# Editing a minibinder against a Pantoea rodasii GGDEF domain-containing protein

The target is a GGDEF domain-containing protein from Pantoea rodasii.

Target sequence: MTSTTLKKINDWYCHEASDAVLISLAGLLRQTCRADDVVSRFGGEEFIVLLPRTSGEDAARTAERIRELISSTTFPYVGGMTVSAGVAALANSAGDRDTMLRRADEALYQAKSAGRNAVIVAGPGSI

Starting minibinder: QPYNKFMKPPEEFAEKFKENLDDNTVISASFASPPGGIFGSESEEESRRRFREQIEFVIRKLREQ

Co-folded model of the target and the binder:
């Protein structure tokens, strides 16, 4: 078996595993999110949820529920998995959606830097 | 893939975001599996850069009226 052939087999298995994990993750998110919520995958490991008519406080509770649900679920292939999340409300972003998206991303990075498996809320109340 | 109907592409997220005029909140999330990841071999730096590129793409779409 050549190196190129082994790589093709490995890529196929990784693709199948990632699909199975994403199917399971989507099922968990479907249980937590409302019909009007929008879930989008921006990368292999990254997603964004838009929560219409939802305060930063309520969204933080939703993010924490998602974190706990993922942490307590056994996923195919990988077994255990965690999620880090950043939360940003429009009301705490001067009504600017550009600012809200950037602040959510910054909060996500802070959660990852703080040890992962955490939720950080961006906003004026942050000290 | 069944998750793709639920997990929208960034283009559709931007359109939904444009349509939402009320107060709202976003959750930006990244998951981490145990060692031996299944989502490809890119570095954390490459993954973050790609994620930020998608954020900037959405911002550009929000500005297009």
């Amino acid at each position: 078996m050549t190196s190129t052939t082994l790589k093709k087999i490995n890529d196929w298995y990784c693709h199948e595993a990632s699909d199975a994990v994403l199917i399971s993750l989507a099922g968990l998110l479907r249980q937590t999110c409302r019909a009007d919520d929008v879930v989008s995958r921006f990368g292999g490991e990254e997603f964004i949820v838009l929560l219409p008519r939802t305060s930063g406080e309520d969204a933080a509770r939703t993010a924490e529920r998602i974190r706990e649900l993922i942490s307590s679920t056994t996923f195919p292939y990988v077994g255990g998995m965690t999620v880090s999340a950043g939360v940003a409300a429009l009301a705490n972003s001067a009504g600017d959606r550009d600012t809200m998206l950037r602040r959510a991303d910054e909060a996500l990075y802070q959660a990852k830097s703080a040890g992962r498996n955490a939720v950080i809320v961006a906003g004026p109340g942050s000290i | 893939q069944p998750y793709n109907k639920f997990m929208k592409p960034p283009e559709e997220f931007a359109e939904k975001f444009k349509e939402n005029l009320d107060d709202n909140t976003v959750i930006s999330a990244s998951f981490a599996s145990p060692p031996g990841g299944i989502f490809g071999s890119e570095s954390e730096e490459e993954s973050r850069r790609r994620f930020r590129e998608q954020i900037e793409f959405v911002i550009r779409k929000l500005r297009e009226q």

All structures and binding outcomes described here are computed predictions, not measurements.

1. The starting design is the first template, the best design so far on which each mutant is built. The edit S47K falls in the binder's third helix, where serine hydrogen-bonds to target E46. Relative to the template, it strengthens the predicted association with the target. The lysine lies along target E45 and forms a salt bridge with it, so a long, positive side chain probably suits this acidic patch better than a short hydroxyl-bearing one. This mutant becomes the template.

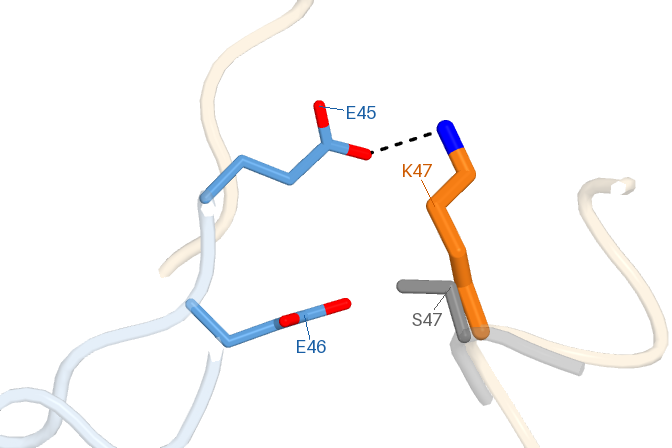
S47K beside target E45 and E46, with the old side chain gray, the new one orange and target residues blue. Only one of the repeated predictions is pictured each time, with dashes for its possible hydrogen bonds; the description keeps to bonds found in a majority of the models.

2. K18S+L21H alters the binder's second helix and the following loop, where both original residues only graze target R97. Predicted affinity stands level with that of the template. Serine and histidine remain just as peripheral, which may explain why the changes in charge and polarity matter little. The template is retained.

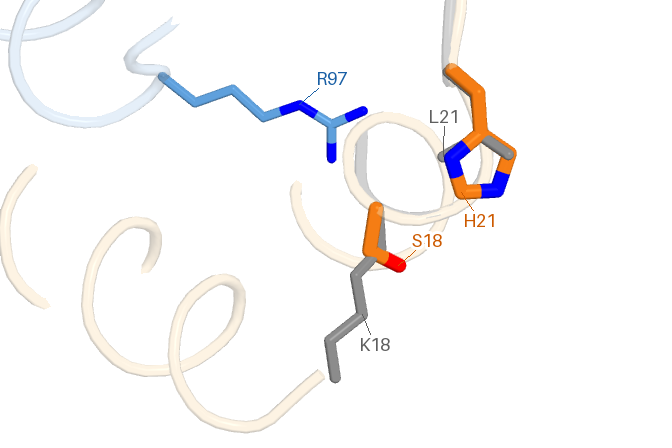
K18S and L21H near target R97.

3. In M7N+R48K, the binder's loop methionine rests against target L25, A26 and R41, and its third-helix arginine against target Y109. The mutant is predicted to bind more loosely and is set aside. K48 keeps the tyrosine contact, but N7 retains only R41. Withdrawing a nonpolar side chain from L25 and A26 is the likelier cause, although the edits are not tested separately.

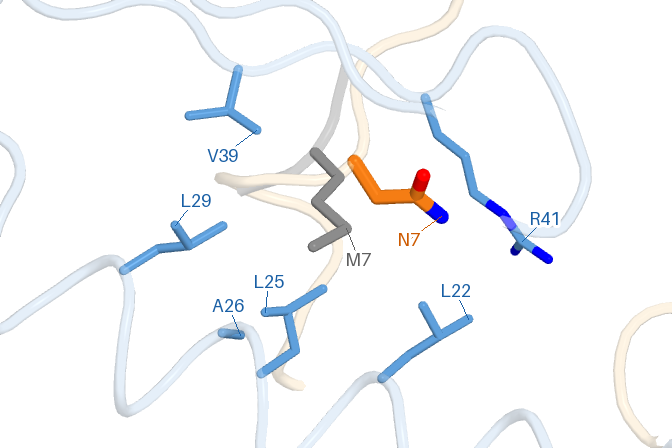
M7N among target L22, L25, A26, L29, V39 and R41.

4. The binder next receives A29P+I55V. Its strand residue A29 pairs through the backbone with target F47 and touches F47 and A85, while I55, in the third helix, touches target F42 and D105. The computed outcome for binding is no change, so the template stays. P29 keeps a backbone bond to F47 and trades A85 for V49, and V55 shifts to target L101. Proline usually disrupts strands, but here new nonpolar contacts may offset those lost.

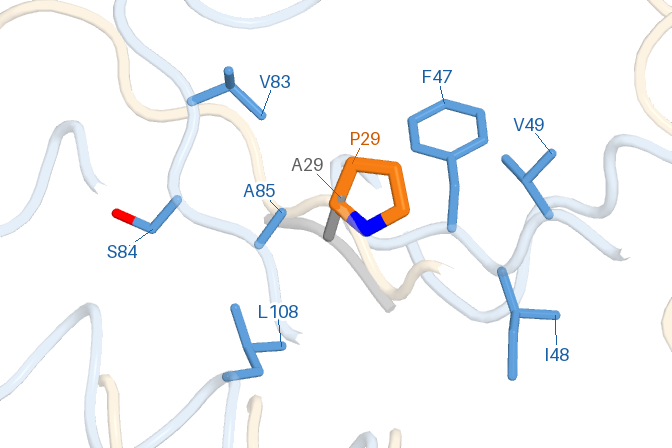
A29P with target F47, V49, A85 and their neighbors.

5. R52F+L62Q changes the binder's third helix, where R52 forms a salt bridge with target D105 and L62 leans on target R97. Relative to the template, the pair greatly weakens the predicted association and is discarded. F52 still meets D105 but cannot balance its charge, while Q62 stays against R97. Binder K8 and P9 also lose hydrogen bonds to target R41 and S40, respectively. An aromatic ring in place of the acid's charged partner is a plausible cause, though neither edit is isolated.

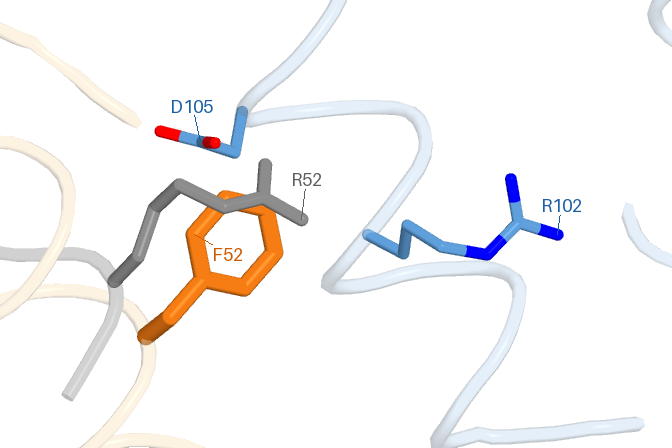
R52F beside target R102 and D105.

6. N20H replaces a binder loop residue that touches target P52 and has a backbone hydrogen bond with target R97. Modelled affinity stands level with that of the template, which is kept. Histidine preserves the P52 contact without the R97 bond, while nearby binder D23 gains a backbone bond to target T54. The loop seems able to exchange one polar interaction for another.

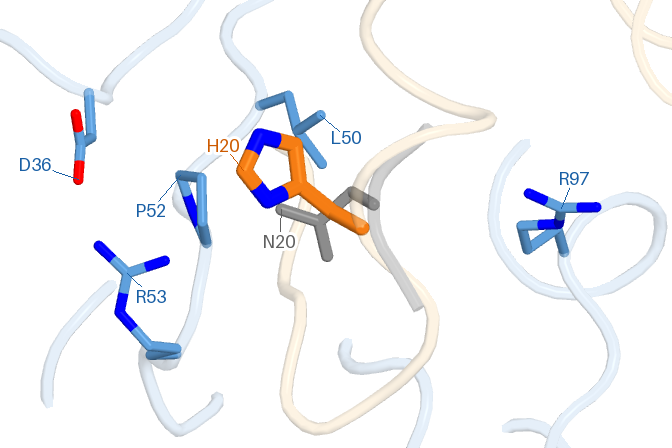
N20H near target L50, P52, R53 and R97.

7. In S28T+E44D, the binder's strand serine pairs with the backbone of target G86 and touches A104, and its third-helix glutamate forms salt bridges with target K112 and R116. The mutant is predicted to bind with unchanged tightness and is not adopted. T28 adds contacts with target I48 and L108 and hydrogen bonds to the G86 and A104 backbone. The shorter D44 bridges only to R116 but no longer sits near the like charge of target E45. Gains and losses may cancel.

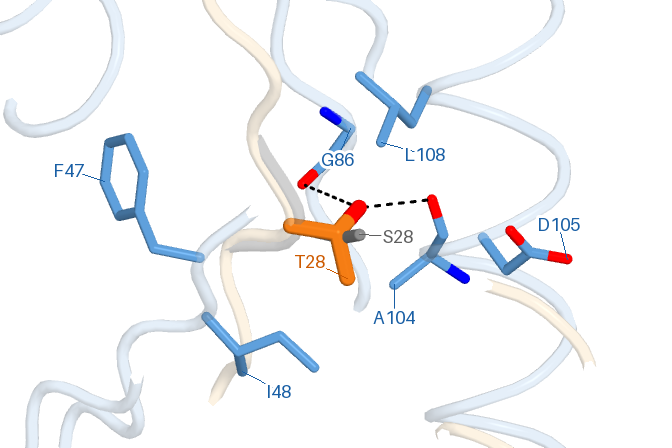
S28T among target I48, G86, A104 and L108.

8. The edits N4E+S28A affect binder N4, a first-helix residue without a lasting target contact, and S28, which lies at target G86 and A104. The predicted outcome for binding is no change, and the template stands. E4 also makes no persistent contact, while A28 keeps the strand pairing and touches both A104 and L108. The serine hydroxyl appears dispensable.

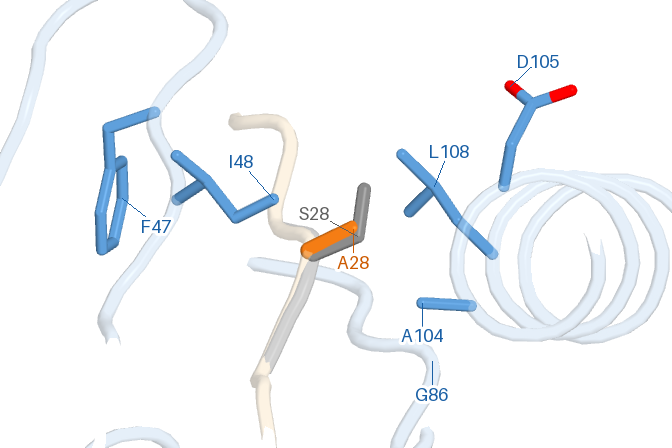
S28A among target G86, A104, D105 and L108.

9. Q54T+L62N changes third-helix binder residues that lie against target F42 and R97, respectively. Relative to the template, it does not alter the predicted association and is not carried forward. T54 still touches F42, and N62 hydrogen-bonds to R97. Tolerance of an amide at position 62 points toward R52F as the main liability in mutant 5, although asparagine and glutamine need not behave alike.

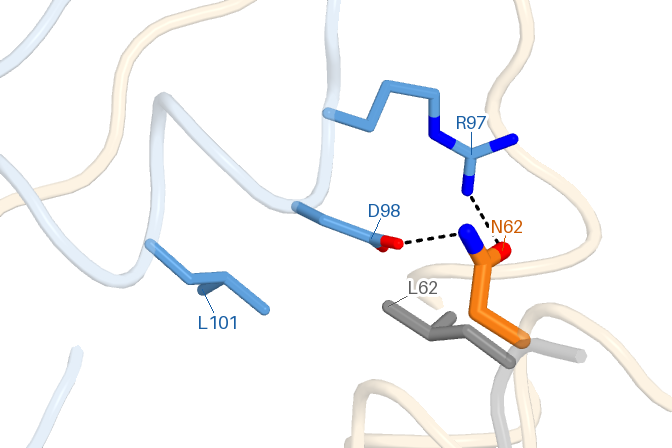
L62N near target R97, D98 and L101.

10. S28N+R50T pairs another edit of the binder serine at target G86 and A104 with replacement of a third-helix arginine that skims target F42, G43, G44 and E46. Predicted affinity stands below that of the template, and the mutant is dropped. N28 reaches target L108 and hydrogen-bonds to D105, but binder F51 loses target I48 and L108, and T50 has no lasting contact. The amide may crowd a site that accepts serine, alanine and threonine, or the arginine's charge may have helped near E46.

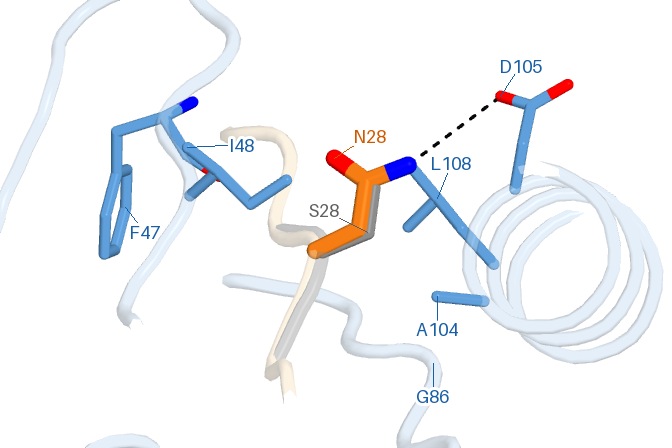
S28N among target I48, G86, A104, D105 and L108.

11. F6Y adds a hydroxyl to a ring in the binder's first helix that nestles against target A26, L29, R30 and V39. The mutant is expected to bind as tightly as the template, which remains in place. Tyrosine touches the same residues, suggesting that the ring does the work and the hydroxyl is merely accommodated.

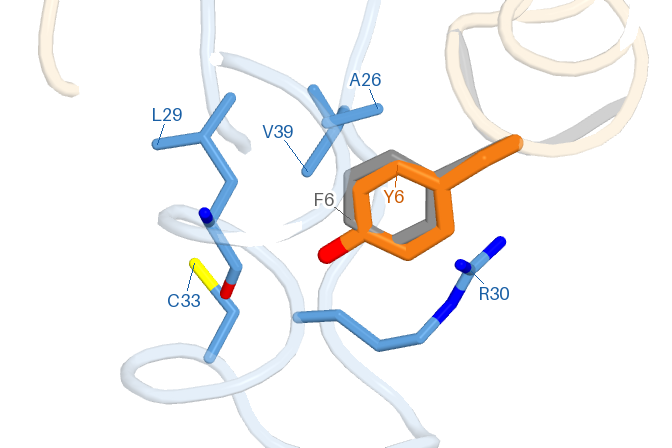
F6Y against target A26, L29, R30 and V39.

12. The binder receives F17M+A29L. Its second-helix F17 contacts target L50, R97, M100 and L101, and its strand residue A29 contacts target F47 and A85. The computed outcome for binding is an improvement, and this mutant becomes the template. M17 gives up M100 but keeps the other partners and has a backbone hydrogen bond with R97. L29 preserves the strand pairing and extends to target V83. Leucine may fill this hydrophobic site more fully than alanine or proline, but the gain can be assigned only to the pair.

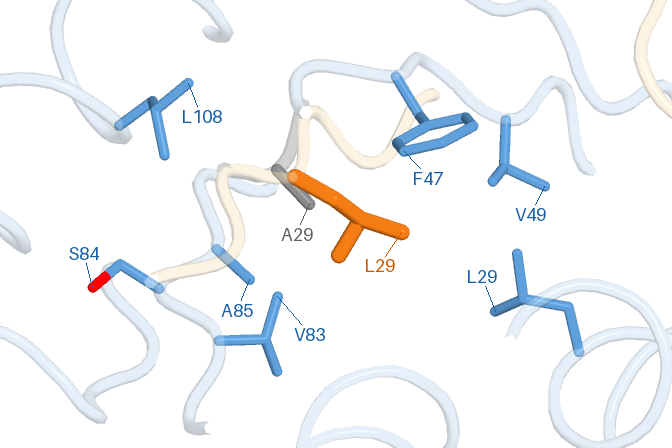
A29L among target F47, V49, V83 and A85.

13. K8I replaces a binder loop residue whose backbone hydrogen-bonds with target V39, S40 and R41. Relative to the new template, it leaves the predicted association unaltered and is not kept. Isoleucine maintains those bonds and adds contact with target V38 and S40. The position probably contributes mainly through its backbone.

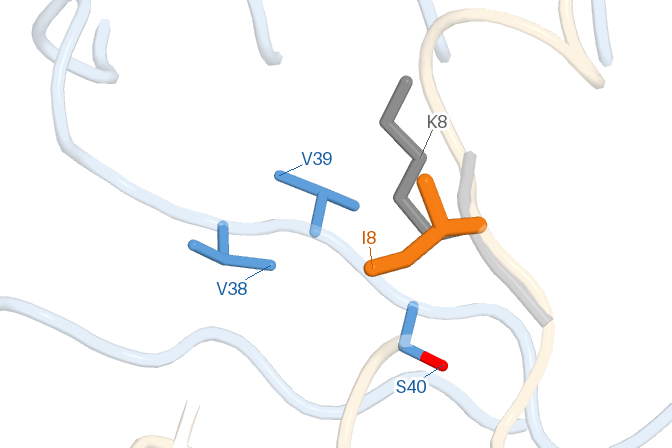
K8I alongside target V38, V39 and S40.

14. S30A removes a hydroxyl from the binder strand, where serine pairs with the backbone of target S84 and touches L108 and K112. Modelled affinity stands level with that of the template, which is retained. Alanine loses K112 but keeps the pairing and L108, apparently enough for this site.

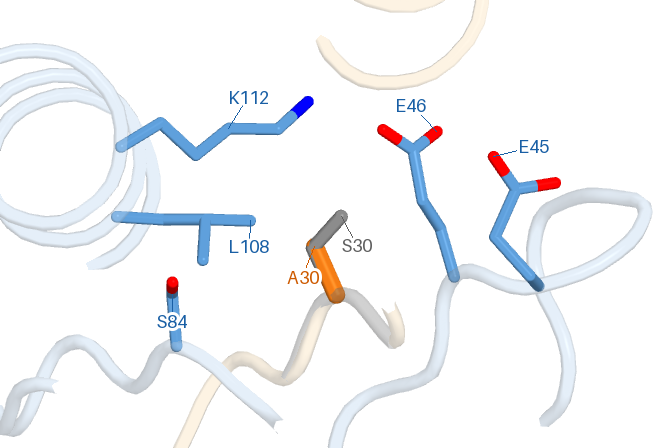
S30A near target S84, L108 and K112.

15. N20H returns on the updated template, in which binder N20 touches target P52. The mutant is predicted to bind with unchanged tightness and is again passed over. Histidine keeps P52, and binder D23 once more gains a backbone bond to target T54. The position seems indifferent between these side chains in either background.

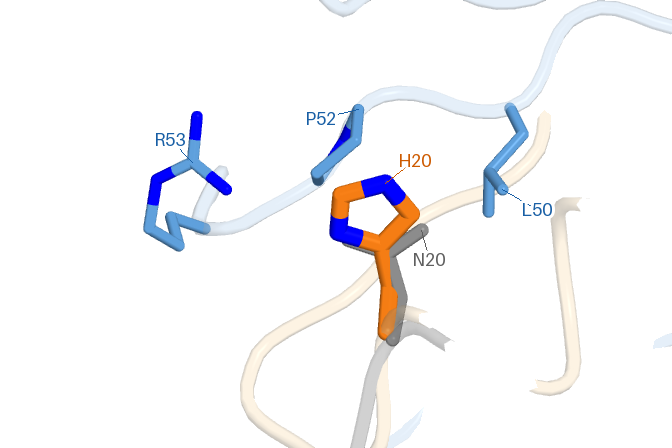
N20H near target L50, P52 and R53.

16. N20H+D23G combines that edit beside target P52 with replacement of binder D23, a loop residue paired with the backbone of target R53. The predicted outcome for binding is no change, and the template stays. H20 touches P52, and G23 bonds to both R53 and T54. The T54 bond also arises with N20H alone, so it cannot be credited to glycine. The aspartate side chain appears unnecessary.

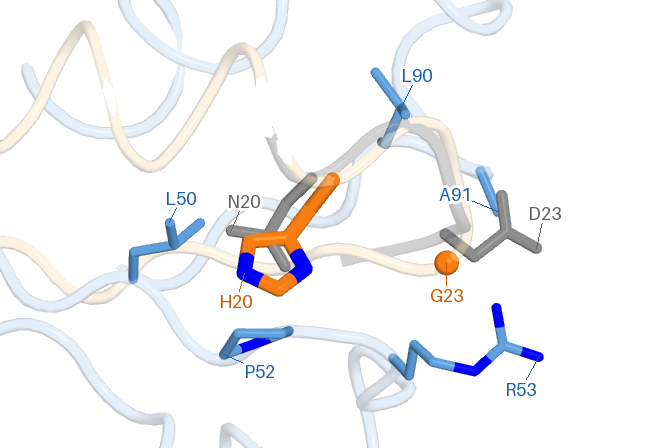
N20H and D23G near target P52, R53, L90 and A91.

17. F39L edits a binder loop residue lying against target S18, V21, L22, G44 and E45. Relative to the template, it does not alter the computed association and is not adopted. Leucine keeps all these partners except G44, so this largely nonpolar site seems not to require an aromatic ring.

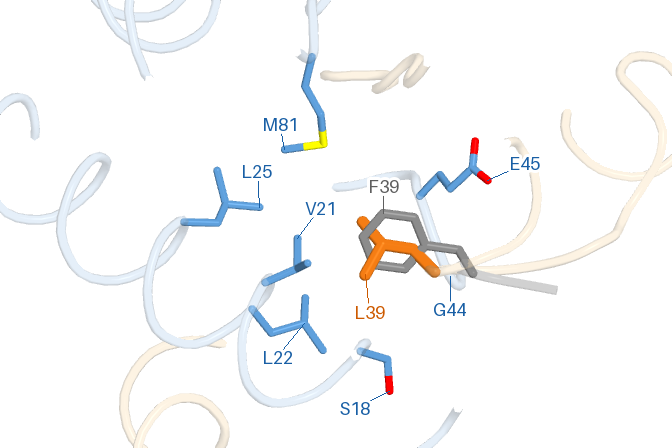
F39L among target S18, V21, L22, G44 and E45.

18. I27L+F31S changes the binder strand. I27 pairs with target V49 and touches L51, A59, T62, A63 and V87, while F31 pairs with target E45 and touches L25, E45, F47, I70, M81 and V83. Predicted affinity stands level with that of the template, which is kept. L27 occupies much the same site. S31 preserves the pairing and adds a hydrogen bond to E45, but gives up the ring's hydrophobic contacts. The contacts do not explain why that loss costs so little.

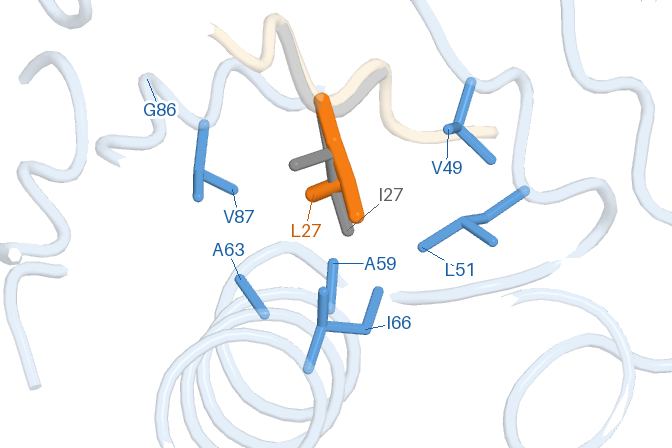
I27L among target V49, L51, A59, A63 and V87.

19. In A32S+R63S, the binder's strand alanine pairs with the backbone of target T82, and its third-helix arginine forms a salt bridge with target D98 while lying near R102. The mutant is predicted to bind with unchanged tightness and is not carried forward. S32 keeps the pairing, whereas S63 has no lasting target contact. Relief of repulsion from R102 may compensate for the lost bridge.

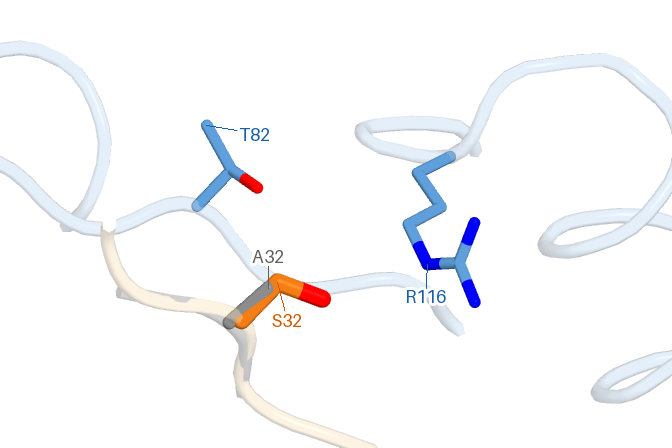
A32S near target T82 and R116.

The best design overall is mutant 12, which carries F17M+A29L+S47K. Its interface is predicted with confidence, and its modelled binding exceeds that of the starting design.

Final sequence: QPYNKFMKPPEEFAEKMKENLDDNTVISLSFASPPGGIFGSESEEEKRRRFREQIEFVIRKLREQ

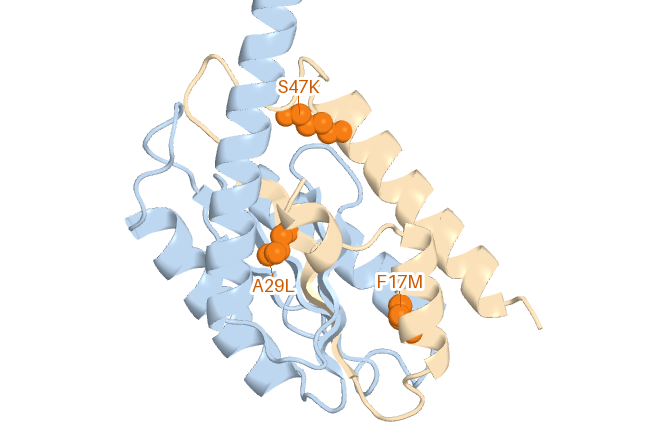
The final complex, with the target pale blue, the binder pale orange and the side chains that differ from the start as orange spheres.

For this target, the predictions favor a binder strand, residues 24–32, that pairs with the target backbone along E45–L51 on one side and T82–L90 on the other. They favor an aliphatic residue at binder position 27 and leucine at 29, the latter supported only in combination with methionine at 17. Small side chains suit binder positions 28, 30 and 32.

Around the strand, the favored binder has an aromatic ring at 6, methionine at 7 against target L25 and A26, and a bulky nonpolar residue at 39. Binder F13 and F51 also make broad contacts, though neither is varied. Positive charge is favored opposite the target's acids: lysine at binder position 47 for E45, the only edit to improve predicted binding by itself, and probably arginine at 52 for D105. Binder positions 8, 20 and 23 tolerate the substitutions tried.

The predictions argue against M7N+R48K, S28N+R50T and especially R52F+L62Q. The likely hazards, each inferred from a paired edit, are a short polar residue at binder position 7, an amide at 28 or loss of arginine at 50, and above all an uncharged ring facing target D105.